Q: The target is thioredoxin from Fungi incertae sedis: MVQSVTSLSALQELISSGKPVAIDFYAVWCGPCKAISPKFEQWAAKYTGVTFIKVDVDQAAEIAGAMQITAMPTFMFFKDGKKVETVVGADPSKVEAAIAQIA

The starting binder is a nanobody, numbered sequentially along its chain: QVQLVESGGGLVQPGGSLRLSCAASGINFRRSAVGWYRQAPGKQRELVARSVSEDNLYYADSVKGRFTISRDNDKSTVYLQMNSLKPEDTAVYYCNIRELDSRGAYYIPSWGQGTQVTVSS

A model of the two together, with the target as the first chain:
Amino acid sequence: MVQSVTSLSALQELISSGKPVAIDFYAVWCGPCKAISPKFEQWAAKYTGVTFIKVDVDQAAEIAGAMQITAMPTFMFFKDGKKVETVVGADPSKVEAAIAQIA
Amino acid sequence: QVQLVESGGGLVQPGGSLRLSCAASGINFRRSAVGWYRQAPGKQRELVARSVSEDNLYYADSVKGRFTISRDNDKSTVYLQMNSLKPEDTAVYYCNIRELDSRGAYYIPSWGQGTQVTVSS
Repeated sequence: MVQSVTSLSALQELISSGKPVAIDFYAVWCGPCKAISPKFEQWAAKYTGVTFIKVDVDQAAEIAGAMQITAMPTFMFFKDGKKVETVVGADPSKVEAAIAQIA
Repeated sequence: QVQLVESGGGLVQPGGSLRLSCAASGINFRRSAVGWYRQAPGKQRELVARSVSEDNLYYADSVKGRFTISRDNDKSTVYLQMNSLKPEDTAVYYCNIRELDSRGAYYIPSWGQGTQVTVSS
């Protein structure tokens, strides 16, 4: 299950929790974001050792600023509390490769 | 160089109307998602309305039925018609433009300087 996060402190706690984290930064009006969202949900069911998060940049401006989000969609991947990879754009092959890298 | 020029703000009584305009230059306006955000004192900036295209429009729930976003691609201008204004609509309104890039991503936003809207009896 992909969980929604709106609080920067909640996001930071999840990143530091000991499990790898995959984050989908999106906007509700963003067509490419909507196109890849179902695959992100499928990957959450497939990679059960990874925490899957989604962040609406229009509802969580503090998170978007702190994470320096400059484009949508953007995916960020964390392992052991550290950022491993960033993927910009709705490229399912690149996103799944990054998930596998942290899983 | 992207330039955004906002106009149309002002003081209006509750129930009144205003029309905001934002003229853009230095950007491929037709390939851009254009929109309006607002920020009241002590609050985070929030999305009010966005035009991804002439027929692909989004509105915040708080303004649906009262506000209408539109665009004139030939003049590179986005508009916000605000009707039935309420005191809670008082805020600085910002124009926002994001161009769709070659990766299929909406890239770094360009922002205007904002125009004040005050709804007070």

A: All structures and binding effects discussed here are computed, not measured.

Q: The first trial is R98Y, in the binder's CDR3, where Arg98 packs against the target's Trp29 and Met72. Would the binder bind better or worse?

A: Better, according to the prediction. Tyr98 keeps both partners, and the binder's Tyr106 gains contact with the target's Pro32. An aromatic ring probably suits these nonpolar neighbors better than a charged side chain does. This variant becomes the incumbent.

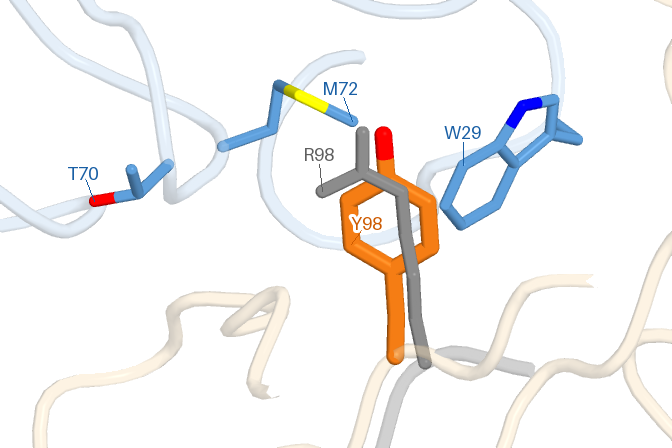
R98Y beside the target's Trp29, Thr70 and Met72, with the old side chain in gray, the new one in orange and target residues in blue. In every panel, a dashed line is a polar contact in that particular model; the text counts only contacts that most of the models share.

Q: Ile108, also in CDR3, packs on the target's Thr70 and shares a backbone-to-backbone hydrogen bond with it. Does I108E damage binding?

A: It doesn't; predicted binding is stable. Glu108 loses the packing but keeps the hydrogen bond, which suggests that the main chain matters more here than the side chain. The incumbent stays.

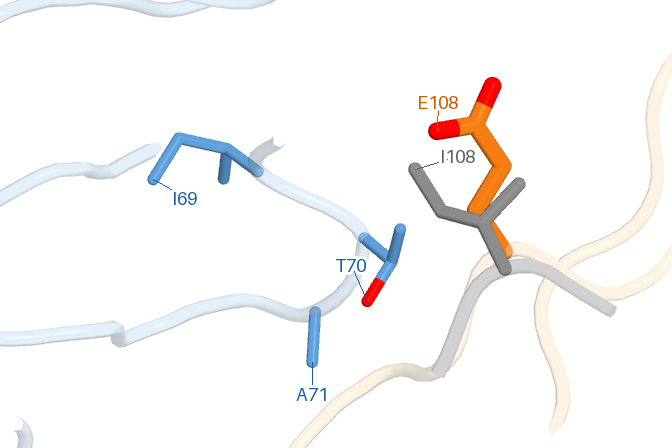
I108E with the target's Ile69, Thr70 and Ala71.

Q: Leu100 in CDR3 only grazes the target's Pro32. Can I make L100Y without worrying about losing binding?

A: Predicted binding holds steady. Tyr100 packs against Pro32 and the binder's Tyr107 settles onto the target's Ala71 and Val88, while the binder's Arg103 leaves Val88. These gains and losses may cancel, and Leu100 is retained.

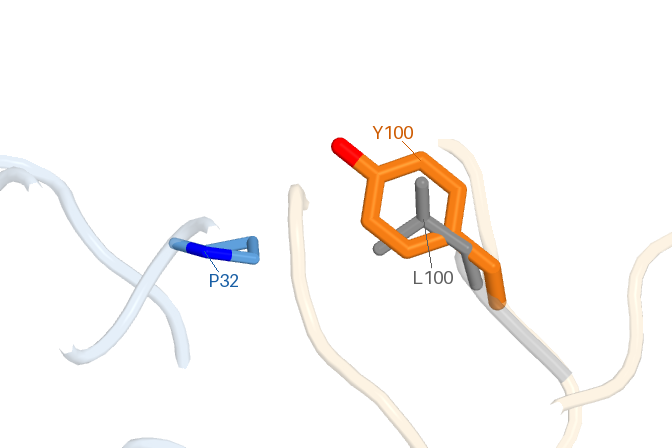
L100Y with the target's Pro32.

Q: In CDR1, Ala33 rests against the target's Trp29. Would A33Y help or hurt the interaction?

A: It is predicted to hurt badly. The complex no longer has a reliable modelled arrangement, so the contacts of Tyr33 cannot be described. A plausible explanation is that alanine's methyl group leaves room for Trp29, whereas a tyrosine ring competes for that space. Ala33 stays.

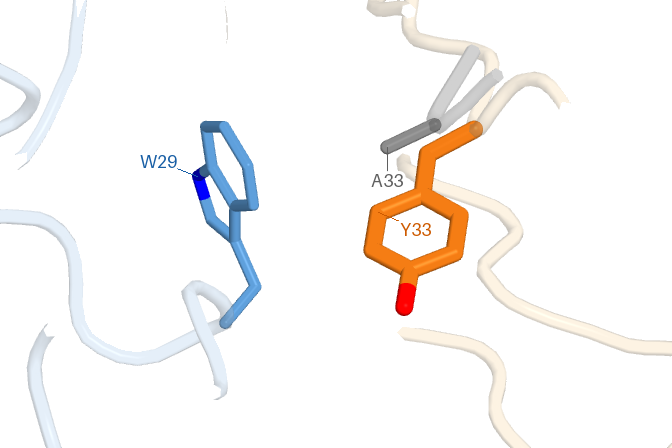
A33Y with the target's Trp29.

Q: Tyr107 in CDR3 makes only glancing contact with the target's Thr70 and Ala71. Would the Y107I variant bind less well than the incumbent?

A: No, it is expected to bind better. Ile107 packs against Ala71, and a compact aliphatic side chain may fit that small nonpolar residue more easily than a broad ring. Isoleucine also favors an extended backbone, which could support the neighboring main-chain hydrogen bonds. The incumbent is now R98Y+Y107I.

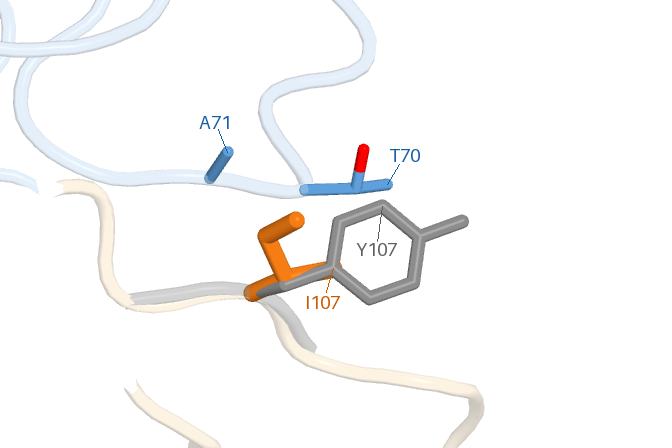
Y107I with the target's Thr70 and Ala71.

Q: Suppose someone swaps in R103P, at a CDR3 arginine that lies against the target's Val88. Would that be an upgrade?

A: No, the prediction is a large downgrade. Pro103 makes no lasting contact with the target. Losing Val88 may not be the whole reason, since that contact also disappears with L100Y at no net cost. Proline restricts the backbone and lacks an amide hydrogen, so it may distort this part of the loop. Arg103 is kept.

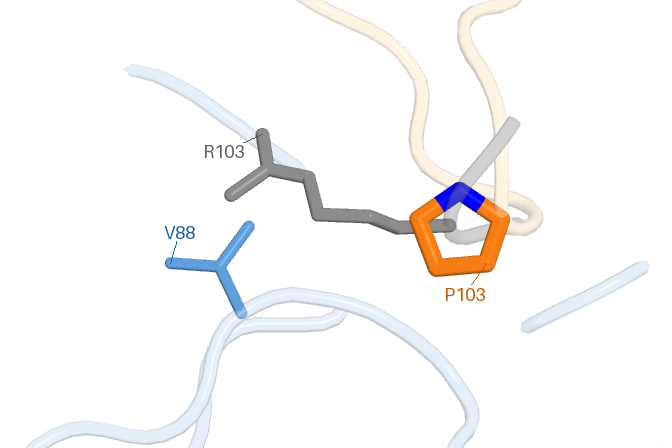
R103P with the target's Val88.

Q: Tyr58 in CDR2 packs on the target's Val28. Would binding be better or worse after Y58W?

A: Neither, it is predicted to be similar. Trp58 still covers Val28, so either ring seems adequate. The binder's framework residue Gln44 loses its packing on the target's Ala61 and its hydrogen bond to the backbone of Glu62, with no evident net penalty. The incumbent is unchanged.

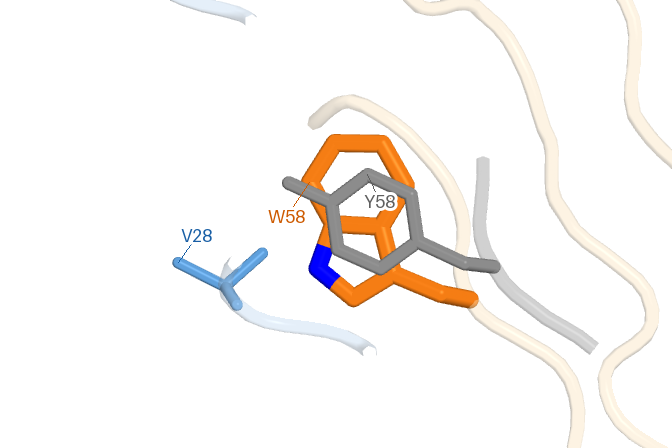
Y58W with the target's Val28.

Q: Tyr106 in CDR3 packs against the target's Trp29, Cys30 and Pro32, and its backbone hydrogen-bonds to that of Met72. Does Y106W damage binding?

A: It does; predicted binding suffers. Trp106 keeps Trp29, Cys30 and the hydrogen bond but loses Pro32. Nearby, the binder's Pro109 replaces Ile108 in packing on the target's Thr70. The larger ring probably fits less well around the target's active-site Cys30 and shifts the loop. Tyr106 stays.

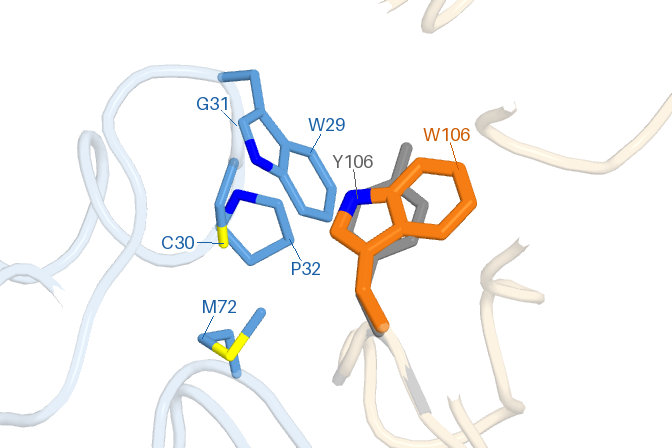
Y106W with the target's Trp29, Cys30, Gly31, Pro32 and Met72.

Q: Ala105 in CDR3 lightly brushes the target's Met72, Pro73, Val88 and Gly89. Can I make A105T without losing binding?

A: No, binding is predicted to drop. Thr105 packs on Gly89, but the binder's Arg103 comes off Val88. With so many target residues close by, a branched side chain bearing a hydroxyl may be too bulky or too polar. Ala105 is retained.

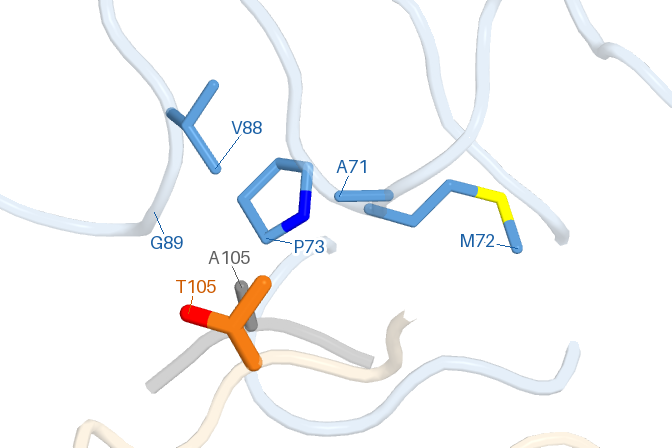
A105T with the target's Ala71, Met72, Pro73, Val88 and Gly89.

Q: Would L100E, at the binder leucine that grazes the target's Pro32, help or hurt?

A: It hurts the predicted interaction a great deal. Glu100 grazes Pro32 much as leucine does, so the contacts don't explain the loss. Since tyrosine is tolerated here, the trouble may be a negative charge in nonpolar surroundings, or its effect on the shape of CDR3. The incumbent stands.

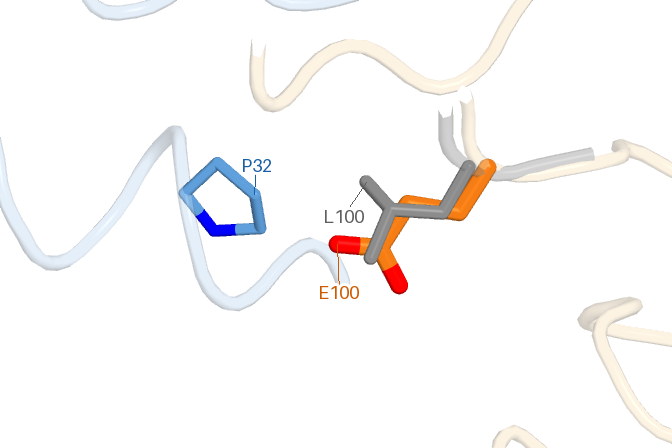
L100E with the target's Pro32.

Q: Arg50 in CDR2 packs against the target's Trp29. Would the R50A variant bind less well than the incumbent?

A: No, about as well in the prediction. Ala50 still touches Trp29, so the long charged side chain seems dispensable. Elsewhere in the binder, Ile108 gains packing on the target's Ile69, Ala71 and Met72, while Gln44 loses its hold on Ala61 and Glu62. With no net gain, Arg50 stays.

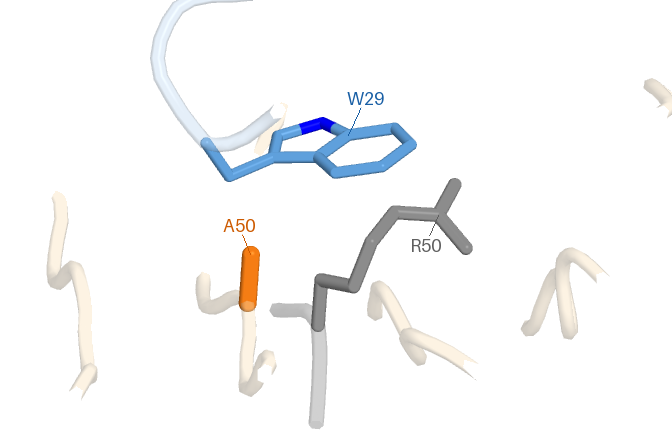
R50A with the target's Trp29.

Q: Suppose I108K replaces the binder isoleucine that packs on the target's Thr70 and pairs with its backbone. Is that an upgrade?

A: No, the prediction is more of a wash. Lys108 keeps the hydrogen bond, and the binder's Pro109 takes over the packing on Thr70, while Gln44 loses a hydrogen bond to the backbone of the target's Ala61. Tolerance of either charge again suggests that position 108 works mainly through its main chain. Ile108 remains.

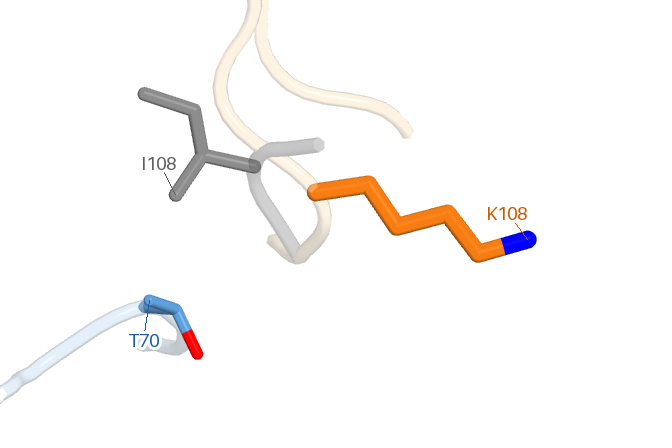
I108K with the target's Thr70.

Q: Pro109 in CDR3 has no consistent contact with the target in the incumbent. Would the binder bind better or worse after P109K?

A: Far better, by the prediction. Lys109 has no consistent target contact either, and the binder's Gln44 loses a hydrogen bond to the backbone of the target's Glu62, so contacts don't account for the gain. Removing proline may let the neighboring backbone sit more comfortably against the target, or the added charge may help; this trial cannot separate the two. The incumbent becomes R98Y+Y107I+P109K.

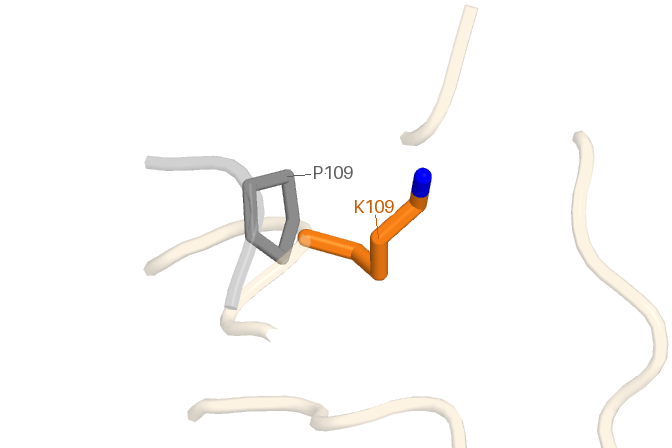
P109K, with no target residue close enough to be drawn.

Q: The binder's Ala105 now lightly touches the target's Ala71, Met72, Pro73, Val88 and Gly89. Does A105S damage binding?

A: It does; computed binding is weaker. Ser105 brushes only Met72, Val88 and Gly89. Serine is barely larger than alanine, so bulk alone is unlikely to explain both this result and the threonine one. Each brings a hydroxyl into a largely nonpolar spot, where it may give up water without finding a partner. Ala105 stays.

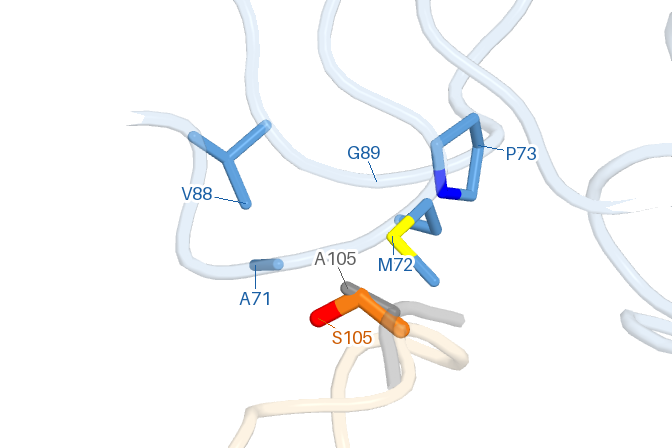
A105S with the target's Ala71, Met72, Pro73, Val88 and Gly89.

Q: The binder's Tyr98 packs against the target's Trp29 and Met72. Can I restore the starting residue with Y98R without losing binding?

A: No, predicted binding falls sharply. Arg98 touches the same two residues, and the binder even gains contacts: Tyr58 with the target's Trp29, Ile107 with Ala71, and Gln44 with the backbone of Glu62. As in the first trial, the kind of side chain facing Trp29 and Met72 seems to matter more than how much is touching. Tyr98 is kept.

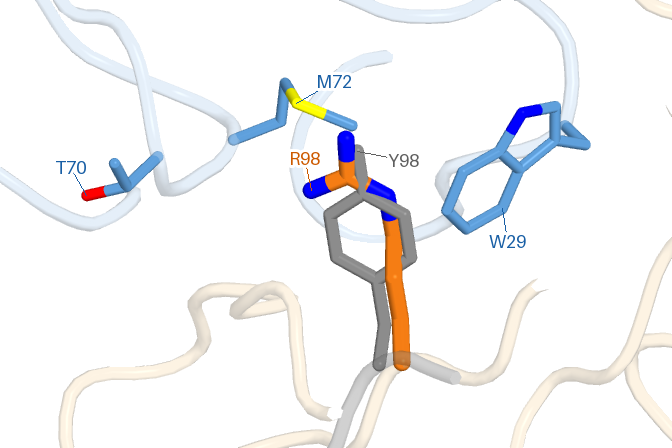
Y98R with the target's Trp29, Thr70 and Met72.

Q: The binder's Tyr58 still rests on the target's Val28. Would Y58W help or hurt now that the incumbent carries P109K?

A: Neither, really, in the prediction. Trp58 packs on Val28 as tyrosine does, and the extra ring surface appears to add nothing. Tyr58 stays.

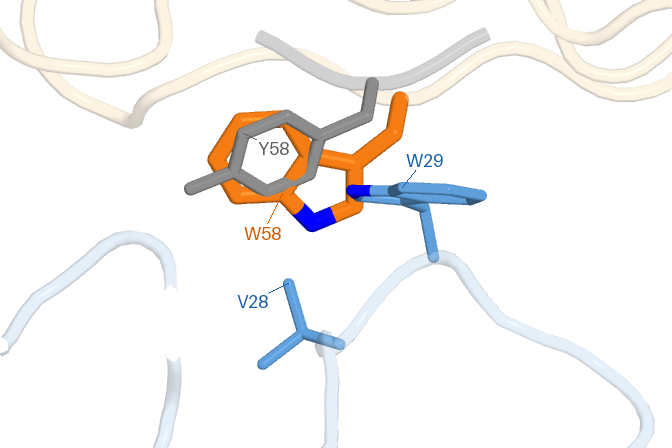
Y58W with the target's Val28 and Trp29.

Q: Which design is best overall?

A: R98Y+Y107I+P109K, which has a confidently modelled interface and is predicted to bind far better than the starting nanobody. Its sequence is: QVQLVESGGGLVQPGGSLRLSCAASGINFRRSAVGWYRQAPGKQRELVARSVSEDNLYYADSVKGRFTISRDNDKSTVYLQMNSLKPEDTAVYYCNIYELDSRGAYIIKSWGQGTQVTVSS

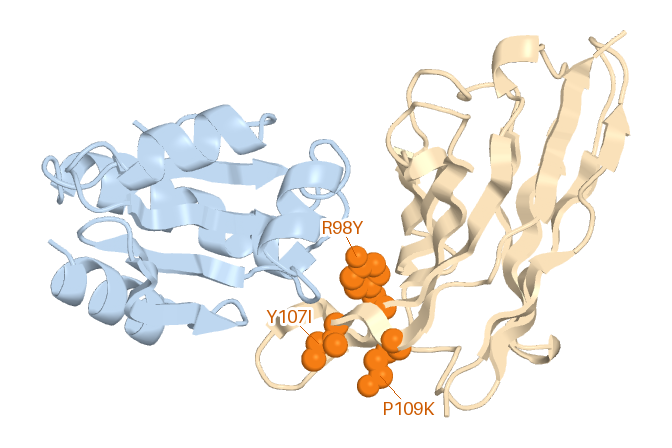
The whole final complex, with the target in pale blue, the binder in pale orange and the side chains that differ from the start as orange spheres.

Q: What does this target want from a binder?

A: The predictions favor surrounding the target's Trp29, which the binder does with Ala33, Arg50, Val52, Tyr98 and Tyr106. Tyrosine is preferred over arginine at 98, where it also meets the target's Met72, and over tryptophan at 106, where it reaches Cys30 and Pro32. Small alanine suits position 33, while position 50 accepts arginine or alanine.

The modelled interface also rests on backbone pairing, with the binder's Arg103 and Gly104 bonded to the target's Ala90, Tyr106 to Met72, and Ile108 to Thr70. Along this stretch the predictions favor alanine at 105, isoleucine over tyrosine at 107 and lysine over proline at 109, while 108 tolerates either charge.

Outside CDR3, tyrosine or tryptophan at 58 covers the target's Val28. The framework's Tyr37 and Leu47 pack on the target's Asp58, with Tyr37 also hydrogen-bonding to it, though no trial varies them. The contacts of the binder's Gln44 come and go without tracking the outcome.

The predictions argue against a bulky ring at 33, arginine at 98, glutamate at 100, proline at 103 or 109, and a hydroxyl at 105. They favor side chains that match the local space and polarity over those that merely add contacts.